The target is a DUF1508 domain-containing protein from Alphaproteobacteria.

Target sequence: MKRETANRLCPRLGGMLEVIIERWTNPDGSTDYMWSVWQSGNRIQMSGTYPTSDAAEADAFEFCTETLNGTPDRVSRL

Starting antibody Fv, with heavy (HC) and light (LC) chains each numbered sequentially: VH: EVQLQESGTELVKPGASVKISCKASGYTFTTPATHWVKQRPEQGLEWIGYINTNNGYTKYNEKFKVKATLTADQSSSTAYMQLNSLTSEDSAVYFCKRRVYQGGLNEYWGQGTTLTVSS VL: DIELTQSPSSLSASLGGKVTITCKASQDVGAYFGWYQHKPGKGPRLLIHYVGILLPGIPSRFRGSGSGRDYSFSISNLEGGDIATYYCLQKYGSYTFGGGTKLEIK

This is the structural model for those sequences.
Amino acid sequence: MKRETANRLCPRLGGMLEVIIERWTNPDGSTDYMWSVWQSGNRIQMSGTYPTSDAAEADAFEFCTETLNGTPDRVSRL
Amino acid sequence: EVQLQESGTELVKPGASVKISCKASGYTFTTPATHWVKQRPEQGLEWIGYINTNNGYTKYNEKFKVKATLTADQSSSTAYMQLNSLTSEDSAVYFCKRRVYQGGLNEYWGQGTTLTVSS
Amino acid sequence: DIELTQSPSSLSASLGGKVTITCKASQDVGAYFGWYQHKPGKGPRLLIHYVGILLPGIPSRFRGSGSGRDYSFSISNLEGGDIATYYCLQKYGSYTFGGGTKLEIK
Repeated sequence: MKRETANRLCPRLGGMLEVIIERWTNPDGSTDYMWSVWQSGNRIQMSGTYPTSDAAEADAFEFCTETLNGTPDRVSRL
Repeated sequence: EVQLQESGTELVKPGASVKISCKASGYTFTTPATHWVKQRPEQGLEWIGYINTNNGYTKYNEKFKVKATLTADQSSSTAYMQLNSLTSEDSAVYFCKRRVYQGGLNEYWGQGTTLTVSS
Repeated sequence: DIELTQSPSSLSASLGGKVTITCKASQDVGAYFGWYQHKPGKGPRLLIHYVGILLPGIPSRFRGSGSGRDYSFSISNLEGGDIATYYCLQKYGSYTFGGGTKLEIK
């Protein structure tokens, strides 16, 4: 349902868009978040770091809308 | 470094049309989206829409869908905004903007185009 | 459309003081929120994005916070260079600016 709806409402190029948000613990104990955008199994873009997963997700969404003219079909947090 | 150069100040009559340009230049890893923003002293800032200069995809603020038409010339990295059926409410400063994904989250803004609509 | 109600519309404060500006969204906009500075004769300048993340070069005396519908922005240790109009912005699916706050420093 969500994939089908996103495809009909979002005239994007290419296949399924996925965002992966990763949490990384640095050697000093601090935590960073990064996003990557994938289309049909291929990585389109990776980000730098963000202090929260919500900020990473918002930036990934903006990248997808402005650059790929679509919204993510799936967002996964690792 | 990215620079956005807008076309010059315009003085036009009511009912006419005007086409404002925004040319991107310099070394860049910006997104292809060029946003347009209207600024009036008493009404502040209003988002008009954006155009993806690589493929021509547009998204508009519903308020401006009839007033504004966004186009682009991919080969010259230039975005255009045409404003139709001009009235005094269209007198404003119009800015274009692009943002950078690589190397930080900076934005680049044009210098602004002042449009004056008078009879 | 998402509306932003920004308060107050104007402020007057002393050098070295602190001001706080608030912005209420008509719906939950999450992290899709930022703050701009606009000075006469210049283009707008993004100060804070994703609620509280400062852009490079913006001093830490600028601060943003909030969640859901309710957001705030503050400037501490006010300087003359802070005289400007400040706007909140939401970018959840669309783009909306708040009505602005003119800051004067006496």

All structures and outcomes below are computed predictions, and none reflects a measurement of binding.

## Round 1: HC 57

HC Y57D scores about level with the starting design, which remains the incumbent. In CDR-H2, Tyr57 packs against Asn69 in a target loop, whereas the shorter aspartate keeps no steady contact. The ring's packing therefore seems to contribute little.

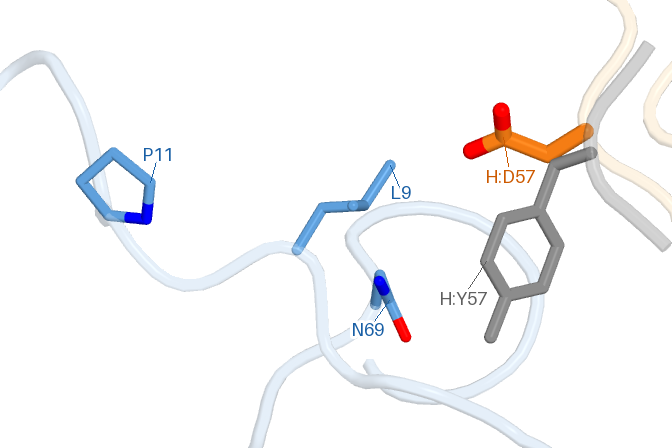
HC Y57D near target Leu9, Pro11 and Asn69, with the old side chain gray, the new one orange and target residues blue. Dashes in these pictures mark polar contacts in a single prediction; only those that persist from model to model count as bonds in the text.

## Round 2: HC 99

HC R99Y is computed to be unfavorable and is dropped. Arg99 in CDR-H3 forms salt bridges with Asp59 and Glu62 on a target helix. Tyrosine instead packs on target Glu66, and the pose shifts. New packing elsewhere apparently cannot make up for removing a positive charge from this acidic surface.

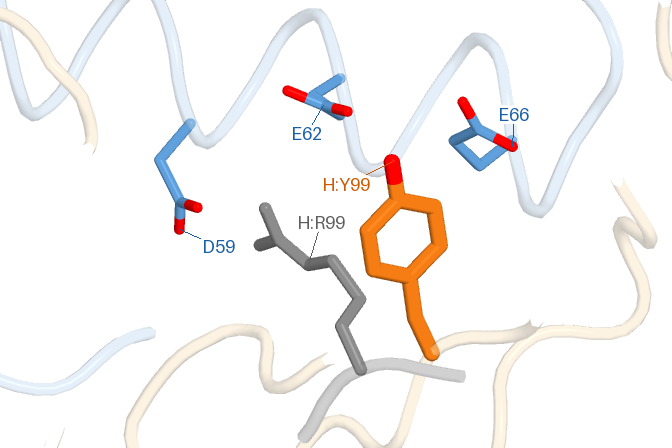
HC R99Y with target Asp59, Glu62 and Glu66.

## Round 3: HC 101

HC Y101W leaves the score essentially unchanged and is not kept. Tyr101 in CDR-H3 packs against target Trp35, Asp59 and Phe63 and hydrogen-bonds to the Phe63 backbone. Tryptophan loses that bond but preserves the packing and extends it to Glu62, suggesting that either large aromatic suits this partly aromatic patch.

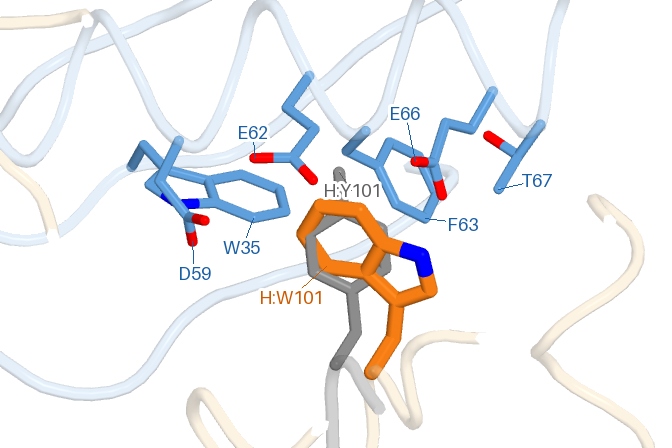
HC Y101W with target Trp35, Asp59, Glu62, Phe63, Glu66 and Thr67.

## Round 4: HC 101 and 105, LC 50

The combination of HC Y101T/L105M and LC Y50I scores below the incumbent and is discarded. HC Thr101 gives up the aromatic packing for a backbone hydrogen bond to target Tyr50, while HC Met105 loses the leucine's contact with that residue. In CDR-L2, Tyr50 packs on target Ala55, Ala58 and Asp59 and hydrogen-bonds to Asp59 and Glu62; isoleucine retains only the Ala58 contact. The pose shifts, and the cost cannot be assigned to any one replacement.

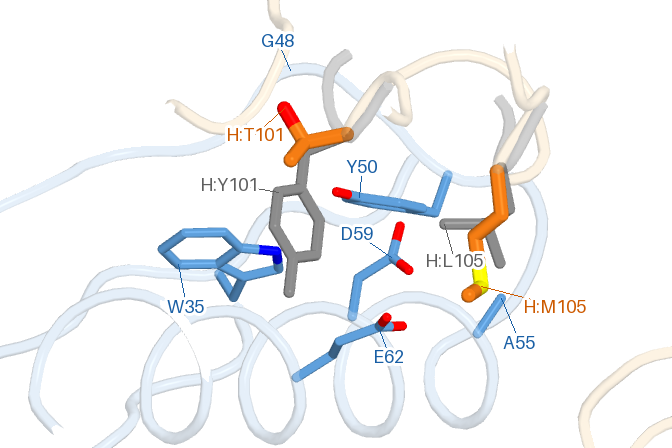
HC Y101T/L105M with target Trp35, Gly48, Tyr50, Ala55, Asp59 and Glu62, the old binder overlaid on the new pose.

## Round 5: LC 50

LC Y50N is computed to be roughly neutral, so the tyrosine stays. Asparagine packs only against target Ala55 and forms neither of the tyrosine's hydrogen bonds. The contacts do not explain why so much can be lost without penalty.

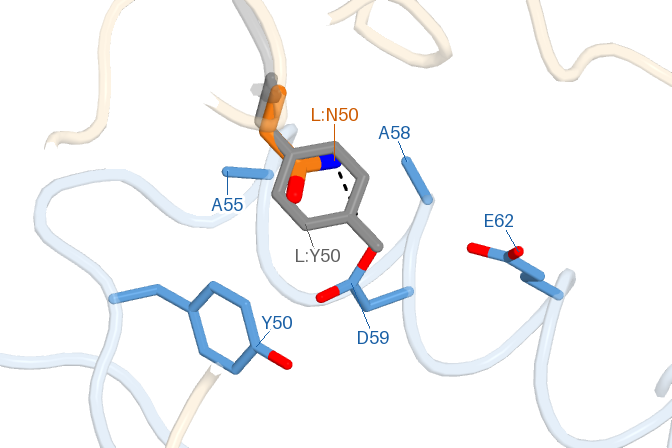
LC Y50N with target Tyr50, Ala55, Ala58, Asp59 and Glu62.

## Round 6: HC 57

With HC Y57V, the design scores on a par with the incumbent, which is retained. Valine packs on target Asn69 as tyrosine does, again suggesting that this position has no need of a ring.

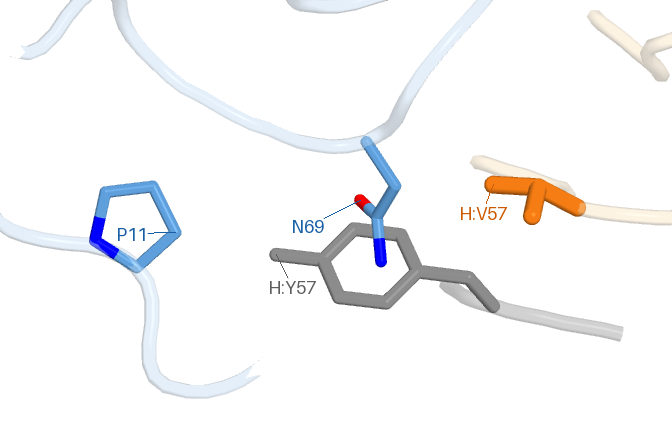
HC Y57V with target Pro11 and Asn69.

## Round 7: HC 50, 57 and 105

HC Y50D/Y57K/L105I is computed to be unfavorable and is set aside. HC Lys57 and Ile105 preserve the packing on target Asn69 and Tyr50, respectively. HC Asp50, however, loses the tyrosine's hydrogen bond from CDR-H2 to the target Thr65 backbone, and the pose shifts. A carboxylate near the acidic helix is a plausible cause, although this replacement is not tested alone.

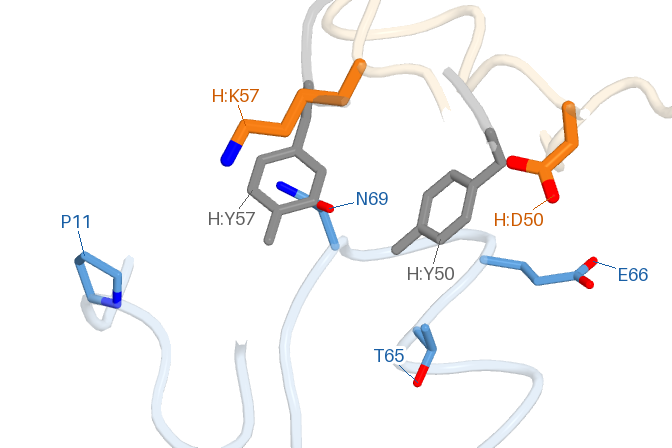
HC Y50D/Y57K with target Pro11, Thr65, Glu66 and Asn69.

## Round 8: HC 105

HC L105K makes no appreciable difference to the score and is not adopted. Leu105 in CDR-H3 packs on target Tyr50, while lysine only grazes target Thr49. In the shifted pose, HC Arg99 gains a salt bridge to target Glu66 and LC Tyr50 packs on target Tyr50, which may offset the loss.

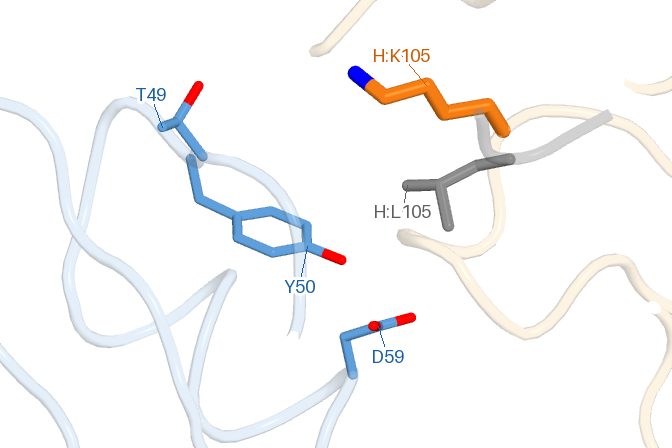
HC L105K with target Thr49, Tyr50 and Asp59.

## Round 9: LC 50

LC Y50D scores below the incumbent and is rejected. Aspartate packs on target Ala55 and hydrogen-bonds to its backbone, but the tyrosine's contacts with Ala58, Asp59 and Glu62 disappear and the pose shifts. Because the similarly sized, uncharged asparagine is tolerated, repulsion from the target's carboxylates is the likely explanation.

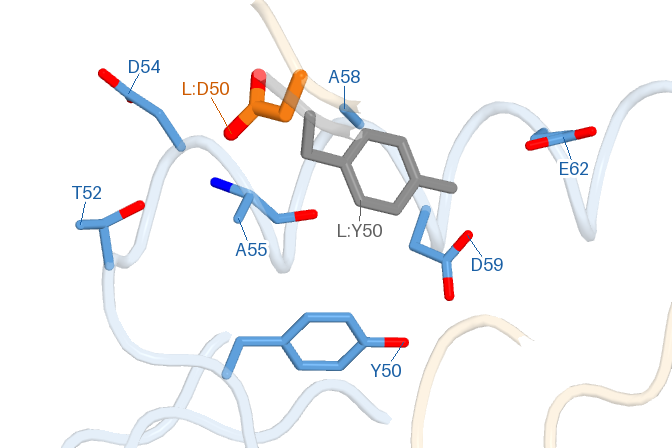
LC Y50D with target Tyr50, Ala55, Ala58, Asp59 and Glu62.

## Round 10: HC 31 and 102, LC 53

Together, HC T31S/Q102S and LC I53V score above the starting design and become the incumbent. In CDR-H1, Ser31 hydrogen-bonds to target Thr67, where threonine bonds to Glu66. HC Ser102 lightly touches target Met46 in addition to Gln45, which glutamine also brushes. LC Val53 keeps the isoleucine's packing on target Pro51, and LC Tyr50 gains packing on target Tyr50. Three smaller side chains may ease the fit, but their separate effects are unknown.

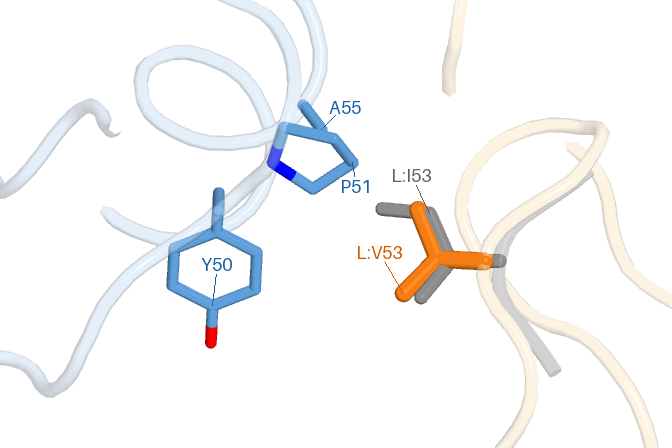
LC I53V with target Tyr50, Pro51 and Ala55.

## Round 11: LC 91

LC K91F is computed to be unfavorable, and the lysine is kept. Lys91 in CDR-L3 both packs against target Glu62 and forms a salt bridge with it; phenylalanine can only pack. Hydrogen bonds from LC Tyr50 to target Glu62 and from HC Asn52 to target Asn69 also vanish. As at HC 99, a ring seems a poor substitute for a positive charge.

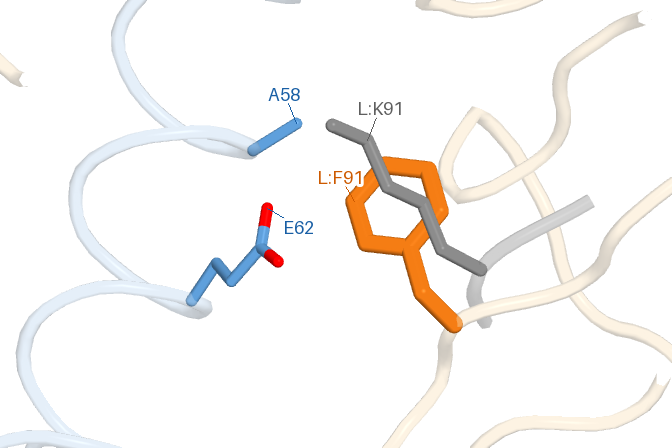
LC K91F with target Ala58 and Glu62.

## Round 12: HC 55, 57 and 100

HC N55D/Y57N/V100D is computed to be favorable and is carried forward. HC Asp55 maintains the asparagine's hydrogen bond to target Asn69, and HC Asn57 adds a hydrogen bond to its packing on that residue. HC 100 has no steady contact as either valine or aspartate. HC Asn52 switches from target Asn69 to the Glu66 backbone, HC Tyr101 gains a backbone-to-backbone bond with target Gly48, and HC Tyr50 loses its bond to target Thr65. The gain may come from this reorganized network, with no single replacement isolated.

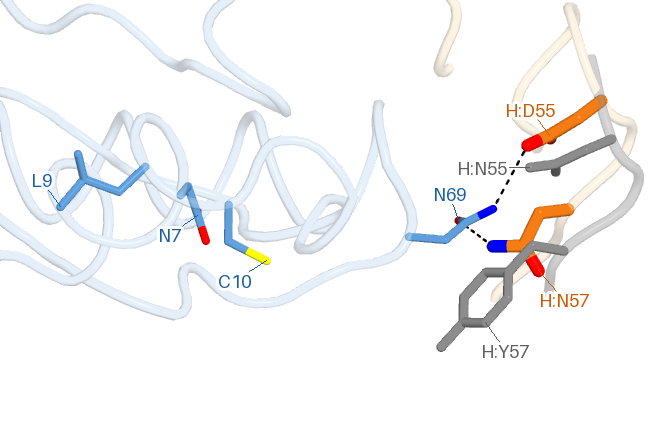
HC N55D/Y57N with target Asn7, Leu9, Cys10 and Asn69.

## Round 13: HC 103

HC G103L scores about the same as the incumbent and is not retained. Glycine and leucine alike make only glancing contact with target Gly48, so the added bulk in CDR-H3 finds little to pack against. HC Arg99 loses its salt bridge to target Glu62 without evident cost.

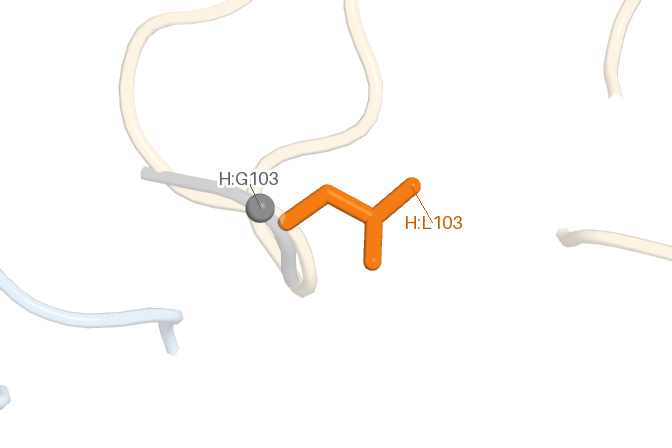
HC G103L, the old binder overlaid on the new pose, with no target residue close enough to draw.

## Round 14: LC 31

LC A31I scores above the incumbent and takes its place. Ala31 in CDR-L1 has no steady contact at this stage, while the longer isoleucine reaches target Asp54 and packs against it. LC Lys91 gains a salt bridge to target Asp59, and HC Tyr101 moves a hydrogen bond from target Glu66 to Glu62, although HC Asp55 and LC Tyr50 lose bonds. The added reach plausibly steadies this end of the target helix.

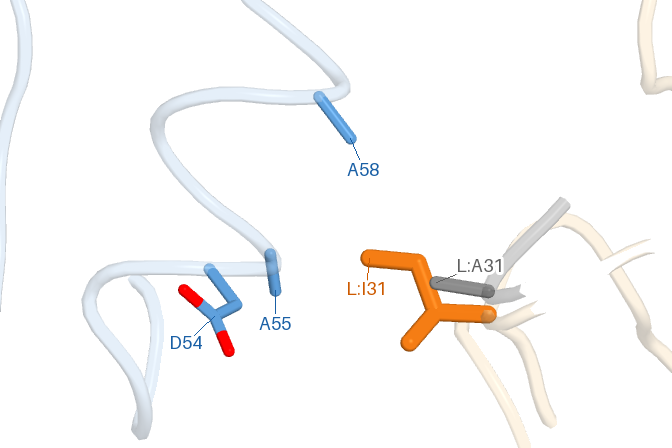
LC A31I with target Asp54, Ala55 and Ala58.

## Round 15: HC 52, 101 and 104

HC N52R/Y101K/G104S scores far below the incumbent and is abandoned. HC Arg52 trades the asparagine's bonds to the target Glu66 and Thr67 backbone for contacts with Thr65 and Asn69. HC Lys101 packs only on target Thr67, giving up Trp35, Asp59, Glu62, Phe63 and the Gly48 backbone bond. HC Ser104 loses the glycine's light contacts, and in the shifted pose HC Ser102 also parts from target Gly48. Losing the aromatic anchor probably matters, but the three effects cannot be separated.

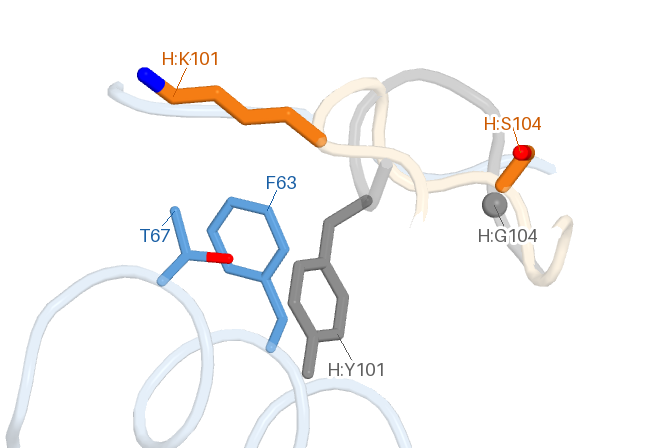
HC Y101K/G104S with target Phe63 and Thr67, the old binder overlaid on the new pose.

## Round 16: LC 55

LC L55A is computed to be favorable and joins the incumbent. Neither leucine nor alanine at this CDR-L2 position makes steady contact with the target. HC Thr30 gains a hydrogen bond to the target Ile44 backbone, while LC Lys91 loses its salt bridge to target Asp59. The effect is presumably indirect, and the contacts do not account for it.

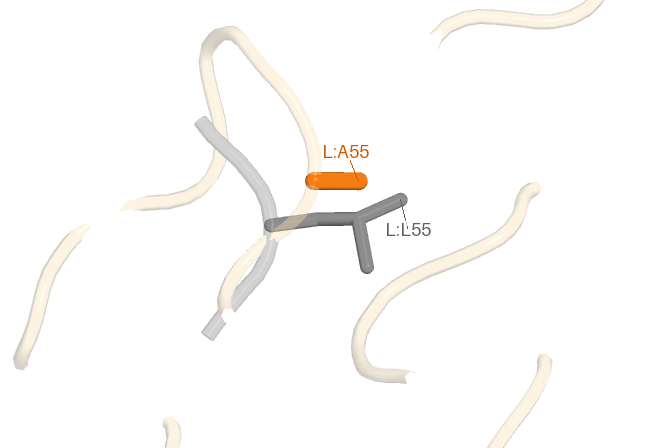
LC L55A, with no target residue close enough to draw.

## Final design and target preferences

The best design carries HC T31S/N55D/Y57N/V100D/Q102S and LC A31I/I53V/L55A. It scores far above the start, and its interface is predicted with confidence.

Final sequence: VH: EVQLQESGTELVKPGASVKISCKASGYTFTSPATHWVKQRPEQGLEWIGYINTNDGNTKYNEKFKVKATLTADQSSSTAYMQLNSLTSEDSAVYFCKRRDYSGGLNEYWGQGTTLTVSS VL: DIELTQSPSSLSASLGGKVTITCKASQDVGIYFGWYQHKPGKGPRLLIHYVGVLAPGIPSRFRGSGSGRDYSFSISNLEGGDIATYYCLQKYGSYTFGGGTKLEIK

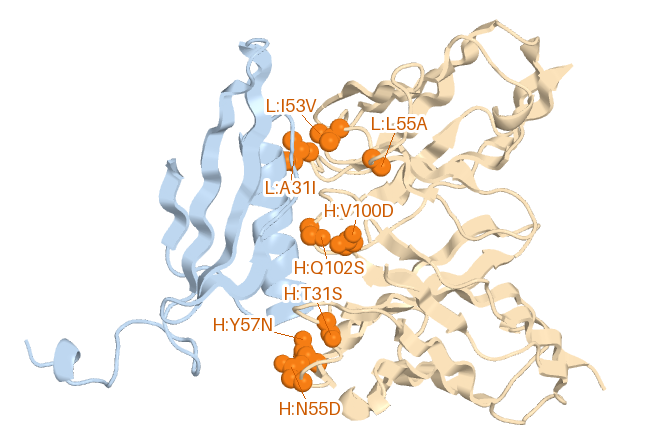
The whole final complex, with the target pale blue, the binder pale orange and side chains that differ from the start as orange spheres.

The predictions favor positive side chains at HC 99 and LC 91, facing target Asp59 and Glu62, and a large aromatic at HC 101 against target Trp35 and Phe63. HC His35 and LC Tyr95, neither of them varied, supply hydrogen bonds to target Glu66. At the edges, isoleucine is preferred to alanine at LC 31, beside target Asp54. Small polar residues in CDR-H2 appear to suit target Thr67 and Asn69, although HC 57 is permissive.

The predictions disfavor aromatic replacements for either positive charge, and aspartate at LC 50 beside the acidic helix. With less certainty, since these occur only in combinations, they also argue against aspartate at HC 50 and against threonine or lysine at HC 101.